# Nanobody design review: LAMTOR5

The target was late endosomal/lysosomal adaptor and MAPK and MTOR activator 5 (LAMTOR5) from Hymenolepis diminuta.

Target sequence: MEEELKKQLEQTFAQGKDTAIQCLDSTGLPLSTIGKCSVEASKLLSAIYRHAQLVTDAEGEKPPVVVLERERSRILITQSGGYITAVYRNNSE

Starting nanobody, numbered sequentially along the chain: QVQLQESGGGLVQAGGSLRLSCAASGSISSSDQVGWYRQAPGKQREFVAISYGERNHYAGSVKGRFTISRDNAKNTVYLQMNSLEPEDTAVYYCNVNYDYRGYWGQGTQVTVSA

In silico complex, binder last:
Amino acid sequence: MEEELKKQLEQTFAQGKDTAIQCLDSTGLPLSTIGKCSVEASKLLSAIYRHAQLVTDAEGEKPPVVVLERERSRILITQSGGYITAVYRNNSE
Amino acid sequence: QVQLQESGGGLVQAGGSLRLSCAASGSISSSDQVGWYRQAPGKQREFVAISYGERNHYAGSVKGRFTISRDNAKNTVYLQMNSLEPEDTAVYYCNVNYDYRGYWGQGTQVTVSA
Repeated sequence: MEEELKKQLEQTFAQGKDTAIQCLDSTGLPLSTIGKCSVEASKLLSAIYRHAQLVTDAEGEKPPVVVLERERSRILITQSGGYITAVYRNNSE
Repeated sequence: QVQLQESGGGLVQAGGSLRLSCAASGSISSSDQVGWYRQAPGKQREFVAISYGERNHYAGSVKGRFTISRDNAKNTVYLQMNSLEPEDTAVYYCNVNYDYRGYWGQGTQVTVSA
């Protein structure tokens, strides 16, 4: 299980668009991580995603994708296979 | 603008070793994320190794054989490749990420013959 997850993260990370990627459980605990991430931010990202699920759950068939957009970077948060995945990317030049 | 220049590639027999170097034109701090990627002909680029702070992370296919290191005083990143296999044949690229802004080198060819 953990090694399958790591392989999936490695495939996504290999595209070179991501500076970091992490898989979190529902409490925000990192299960697998590639790249530079803050542990404190992981709990907040999980909480953000859980609240987004509550807003959208009654209306959608698929879990939401949350995008936190900043001037030079963004974080994409999604759910797959019971895990929350956060993908960190630079806004390209 | 930071420029990255890889060196140390070449032809080597299976079981051999190579050390790749990546010289950066700008400073690299211990908190900056550095990494190596590779791309074989006809295949997708794949992650090889990254380093930030006290942590190193390796792709499963190279773990135990490759070692990433850096000399921040020289603004240089290294990849020591041991026990090379023909499947390691690829163009190897250096990457340095500063505060979510990343730079890439032009690549160096590594060819491992059986």

All structures and binding outcomes here were computed, and none was measured experimentally.

## 1. H57->T + Y100->F + R101->K

The first candidate combined H57->T in CDR2 with Y100->F + R101->K in CDR3, and predicted binding was reduced. Neither it nor the starting nanobody could be placed reliably on the target, so contacts offered no explanation. The start remained the baseline.

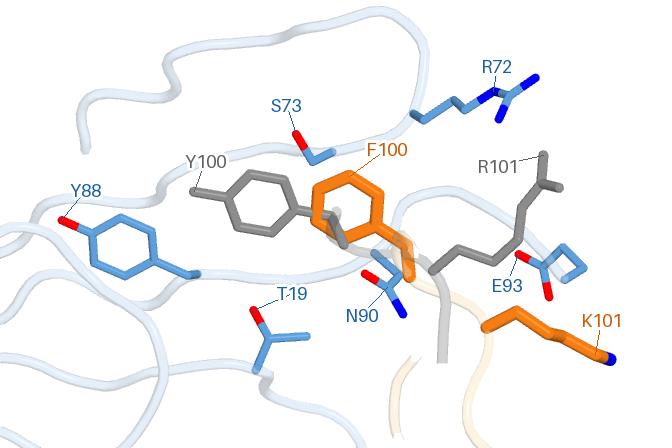
Y100->F + R101->K with target T19, R72, S73, Y88, N90 and E93, showing old side chains in gray, new ones in orange and target residues in blue. Dashes in these pictures mark polar contacts in a single prediction; the discussion ignores those that don't recur across predictions.

## 2. S31->D + Y52->K

With S31->D in CDR1 and Y52->K in CDR2, predicted binding was weaker. Both mutations introduced a charge, but the binding mode remained unresolved and neither could be singled out. The baseline stayed as it was.

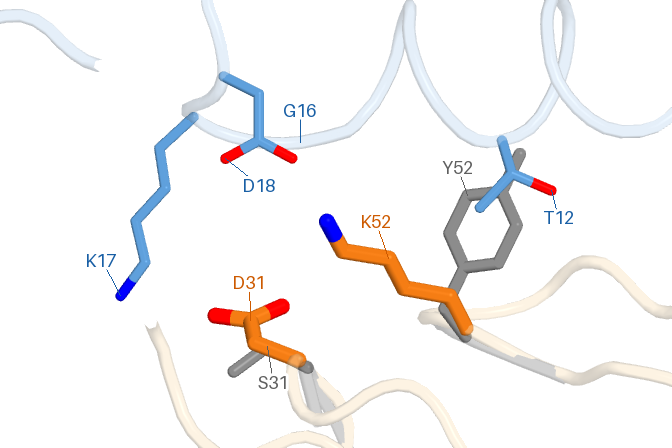
S31->D + Y52->K with target T12, G16, K17 and D18, the old binder overlaid on the new pose.

## 3. Y52->W + H57->Q + R101->E

Y52->W + H57->Q + R101->E improved predicted binding. The nanobody now had a defined pose: W52 lay against target G35 and K36, Q57 hydrogen-bonded to the backbone of target T33 and G35, and E101 grazed target N90 and S92.

A broad indole ring can cover the flat surface at a glycine, while a glutamine amide can both donate and accept hydrogen bonds. That made the CDR2 pair a plausible source of the gain, though no mutation was isolated. All three entered the baseline.

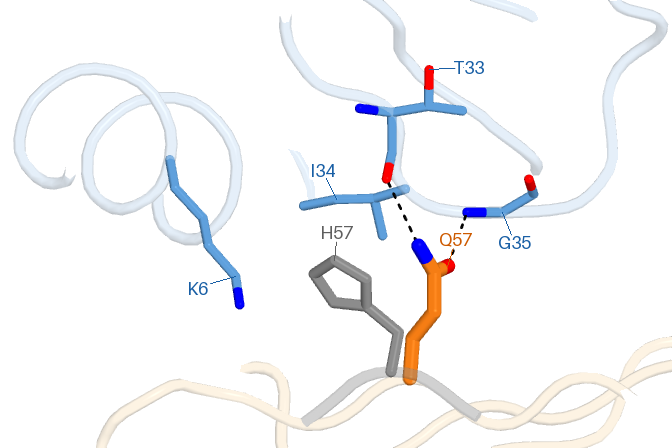
H57->Q with target K6, T33, I34 and G35.

## 4. A59->Y + G102->S

Predicted binding was essentially unchanged by A59->Y + G102->S. In CDR2, Y59 rested against target E10, which alanine had only brushed. In CDR3, S102 replaced faint contacts with target N90 and E93 with a hydrogen bond to N90, and binder N97 settled against target T19. However, binder G60 lost its backbone hydrogen bond to target E10, possibly offsetting these gains. Neither mutation was kept.

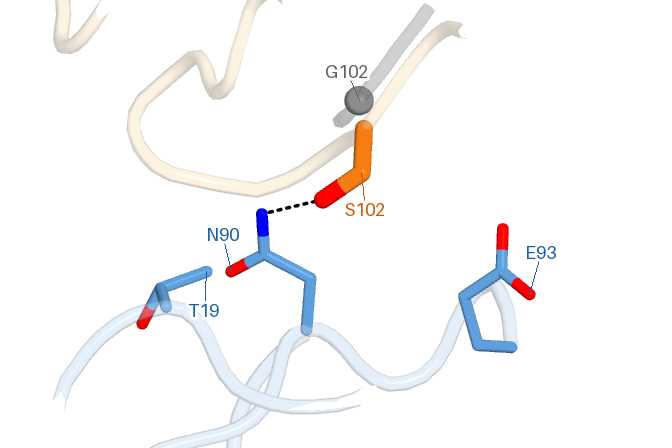
G102->S with target T19, N90 and E93.

## 5. W52->I + Q57->L + A59->I

The candidate carrying W52->I + Q57->L + A59->I was far inferior by the score. It no longer docked reliably. Aliphatic side chains had replaced both the ring over target G35 and K36 and the amide bonded to the target backbone, so CDR2 probably needed more than hydrophobicity. The loss could not be divided among the three mutations, and all were dropped.

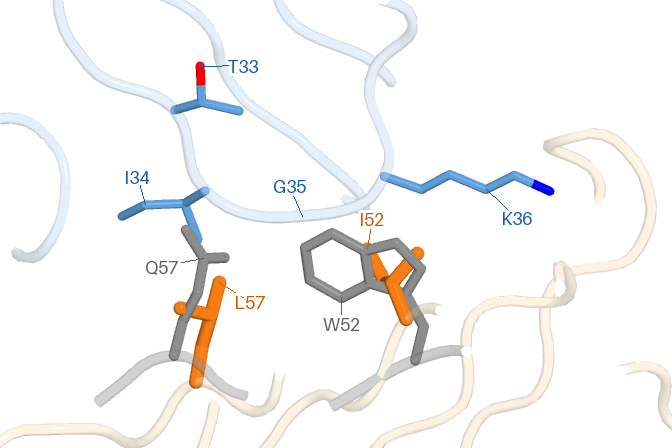
W52->I + Q57->L with target T33, I34, G35 and K36.

## 6. Y100->F

On its own, Y100->F left predicted binding about the same. The tyrosine had leaned on target R72 and S73 and made a backbone hydrogen bond to target N90. Phenylalanine retained only the R72 contact, and framework Y37 lost its packing with target A14. The hydroxyl appeared dispensable, but the baseline kept tyrosine.

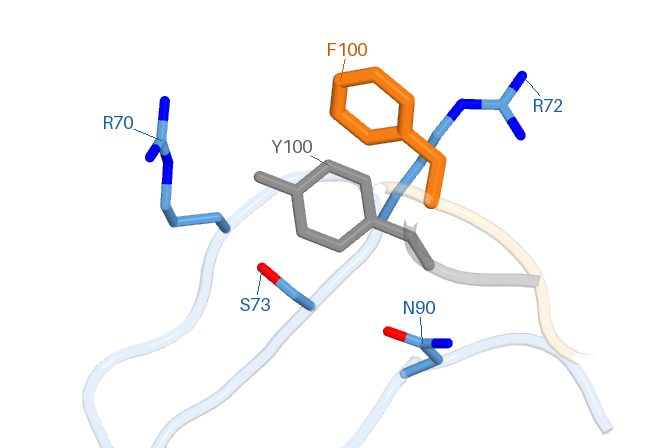
Y100->F with target R70, R72, S73 and N90.

## 7. I50->N + G102->S

Predicted binding was much weaker with I50->N + G102->S. Binder I50, in CDR2, had sat against target F13 and I34, and the candidate lacked a dependable pose. Since S102 had been tolerated in candidate 4, the likelier cause was a polar amide facing that hydrophobic patch. Both mutations were discarded.

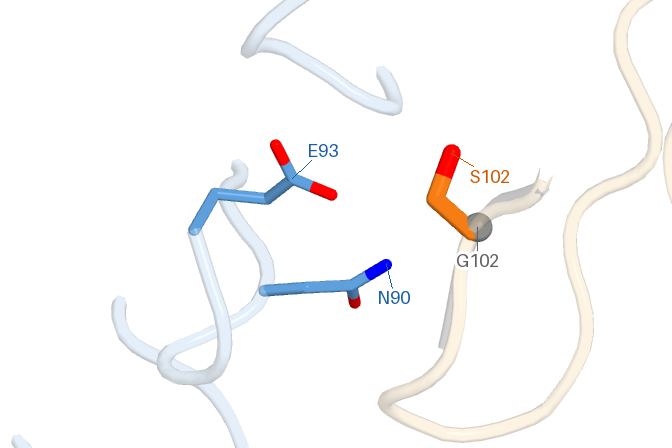
G102->S with target N90 and E93, the variant overlaid on the earlier design's pose.

## 8. I50->R

I50->R sharply reduced predicted binding. This single change was enough to leave the docking uncertain. A long, charged side chain presumably could not replace isoleucine against target F13 and I34, consistent with the asparagine result. The baseline retained I50.

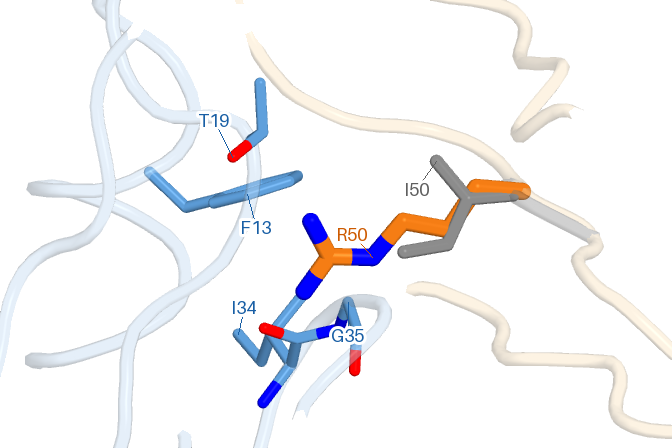
I50->R with target F13, T19, I34 and G35, the variant overlaid on the earlier design's pose.

## 9. Y100->Q

Y100->Q made no appreciable difference to predicted binding. Glutamine gave up the contact with target S73 but still lay along target R72 and kept the backbone hydrogen bond to target N90. An aromatic ring therefore seemed unnecessary here. The mutation was not adopted.

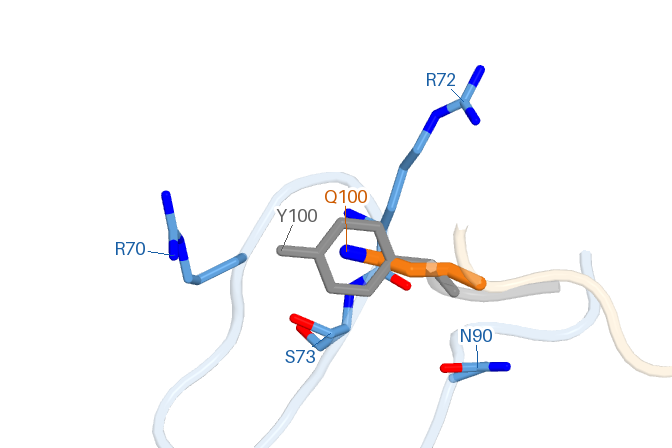
Y100->Q with target R70, R72, S73 and N90.

## 10. Y100->F + G102->T

Together, Y100->F + G102->T gave stronger predicted binding. F100 stayed against target R72 and S73 without the backbone bond to N90, while T102 only skimmed target N90, so the contacts did not explain the gain. Y100->F alone had been neutral, pointing to threonine or the pairing. A branched residue in place of glycine may have steadied CDR3. This candidate became the baseline.

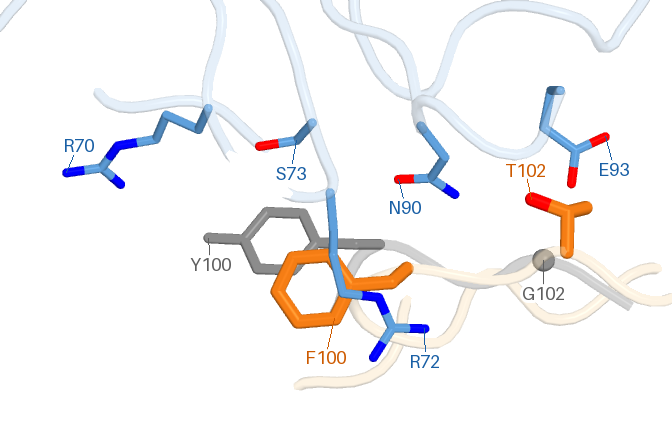
Y100->F + G102->T with target R70, R72, S73, N90 and E93.

## 11. Q57->L + Y58->L

Q57->L + Y58->L proved inferior by the score. L57 traded the hydrogen bonds to the backbone of target T33 and G35 for packing with target I34, and L58 lost the tyrosine's light contact with target K6 and E10.

Binder D99 gained a salt bridge and a backbone hydrogen bond to target R72, and binder E101 bonded to target S92. These apparently could not make up for the CDR2 losses, and the candidate was set aside.

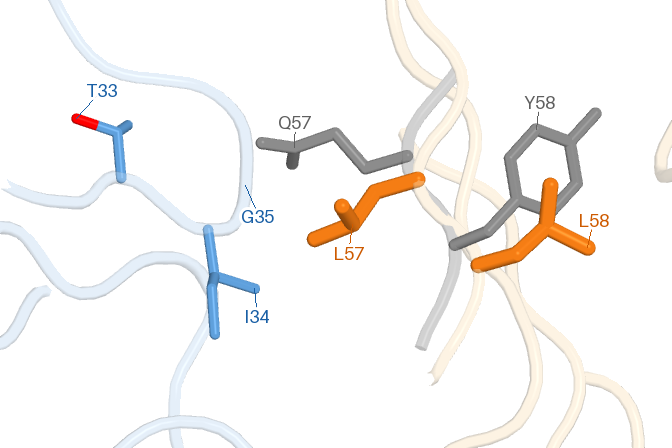
Q57->L + Y58->L with target T33, I34 and G35.

## 12. Q57->G

With Q57->G alone, predicted binding was greatly reduced. Removing the side chain took away the amide that had bonded to the backbone of target T33 and G35, and the model no longer settled on a pose. Added flexibility may have contributed, but the result supported an anchoring role for Q57, which stayed.

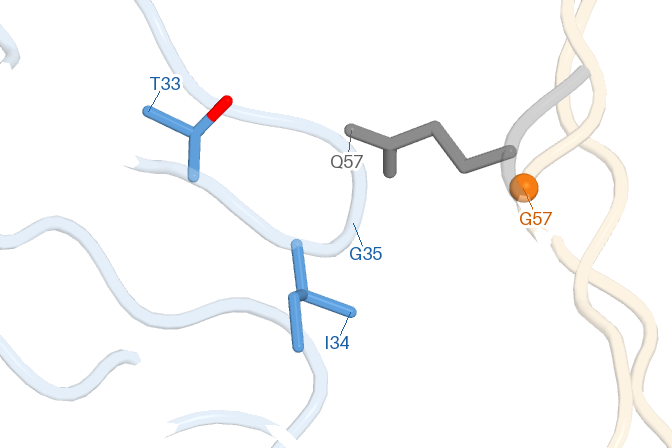
Q57->G with target T33, I34 and G35.

## 13. S31->A

S31->A scored about level with the baseline. Position 31 lost its backbone hydrogen bond to target K36 and made no lasting contact. Meanwhile, binder Q57 picked up packing with target I34, and binder D99 formed its salt bridge and backbone bond to target R72. The CDR1 bond seemed expendable or compensated for, and serine was retained.

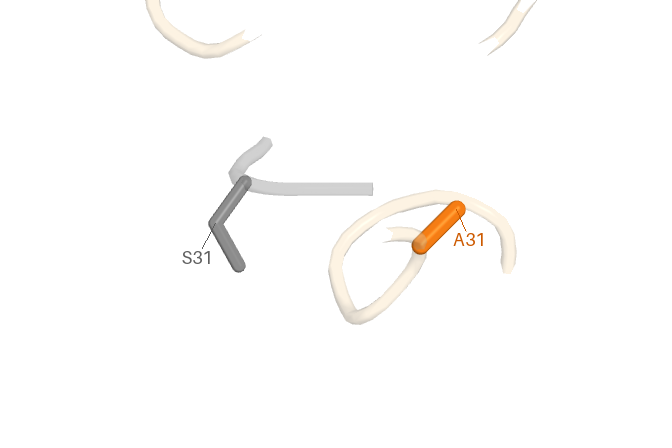
S31->A with the old binder overlaid on the new pose and no target residue near enough to draw.

## 14. N97->Y + Y98->R + F100->L

Changing CDR3 with N97->Y + Y98->R + F100->L made predicted binding far weaker. In the baseline, N97 had just reached target T19, Y98 had made no persistent target contact, and F100 had covered target R72 and S73. The candidate had no trustworthy placement. Crowding at position 97 or an altered loop shape could have been responsible, but neither was tested separately. None of the mutations was kept.

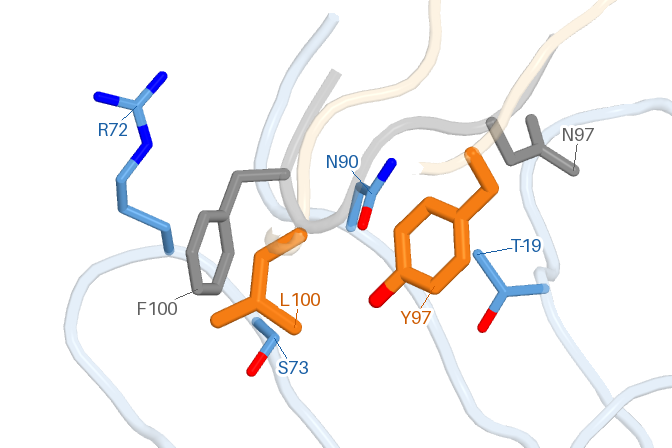
N97->Y + F100->L with target T19, R72, S73 and N90.

## 15. E101->Q

E101->Q was superior by the score. The residue itself stayed peripheral, with glancing contacts shifting from target R72, N90 and E93 to N90, S92 and E93. Binder D99 gained the salt bridge and backbone bond to target R72, while binder I50 lost contact with target I34.

Removing a negative charge may have eased repulsion from target E93. The D99 bridge was unlikely to be the whole explanation, having also appeared in candidates 11 and 13. Q101 joined the baseline.

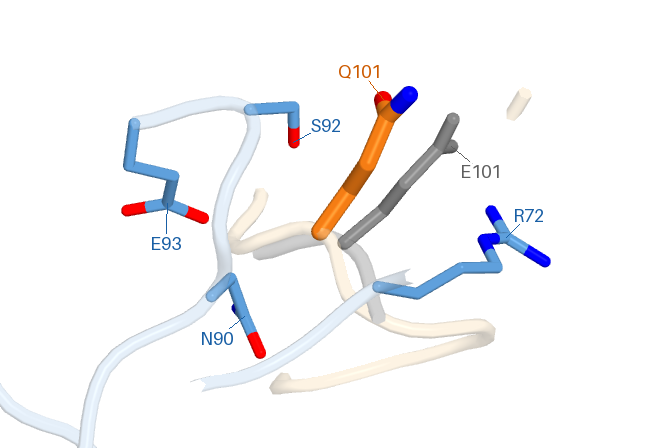
E101->Q with target R72, N90, S92 and E93.

## 16. Q57->H + F100->Y

Restoring two starting residues, Q57->H + F100->Y, weakened predicted binding considerably. H57 rested on target I34 instead of bonding to the backbone of target T33 and G35, and binder I50 regained its I34 contact. Y100 preserved the packing with target R72 and S73 and the backbone bond to N90 that F100 made in this baseline. The contacts thus implicated position 57, although the pair was not separated. Both mutations were rejected.

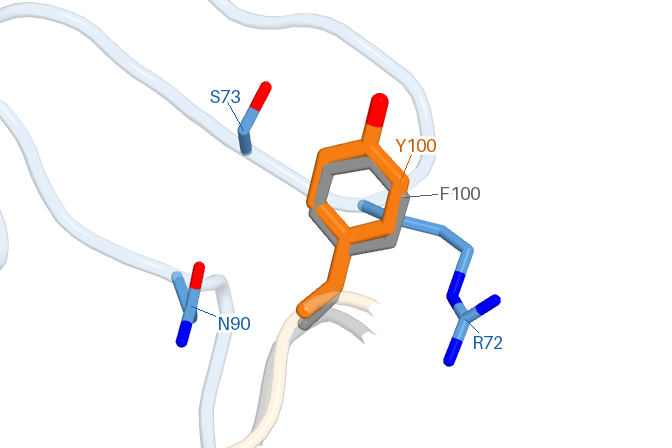
F100->Y with target R72, S73 and N90.

## The final design and what the target wants

Candidate 15 was the best overall, differing from the start by Y52->W + H57->Q + Y100->F + R101->Q + G102->T. Its predicted binding was far stronger than the start's, although confidence in the interface was only moderate.

Final sequence: QVQLQESGGGLVQAGGSLRLSCAASGSISSSDQVGWYRQAPGKQREFVAISWGERNQYAGSVKGRFTISRDNAKNTVYLQMNSLEPEDTAVYYCNVNYDFQTYWGQGTQVTVSA

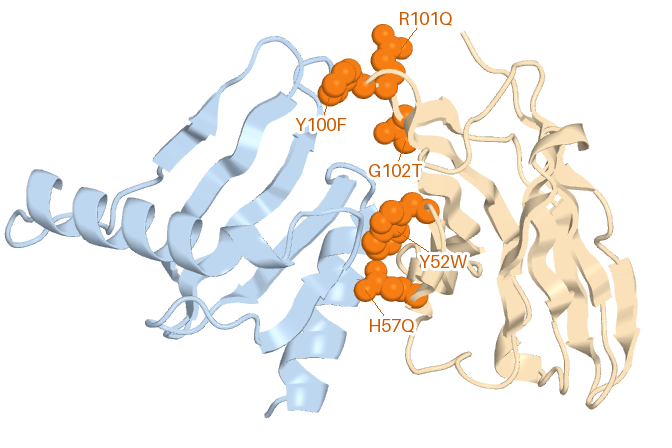
The final complex, with the target in pale blue, the binder in pale orange and side chains that differ from the start as orange spheres.

The predictions favored a hydrophobic face against the target's first helix, with binder I50, Y37 and F47 around target F13, and the latter two also on A14. Polar contacts bordered it: binder R45 bonded to the backbone of target A14 and Q15, binder G60 to target E10, and binder Q33 to the backbone of target T19 and K36. Of these binder positions, only 50 was varied.

In CDR2, the predictions favored an amide at 57 for the backbone of target T33 and G35. They also favored a broad ring at 52 over target G35 and K36, though tryptophan was never tested alone.

In CDR3, the preferred combination was F100 against target R72 and S73, neutral Q101, and T102, which hydrogen-bonded to target E93 in the final model. Binder D99 paired with target R72, and binder N97 bonded to target N90. Position 100 tolerated tyrosine, phenylalanine or glutamine while 102 was glycine.

The predictions argued against polar or charged residues at binder position 50, replacing Q57, an acid at 101, and remodelling 97, 98 and 100 together. Extra contacts elsewhere did not rescue predicted binding in candidates that had lost the Q57 hydrogen bonds.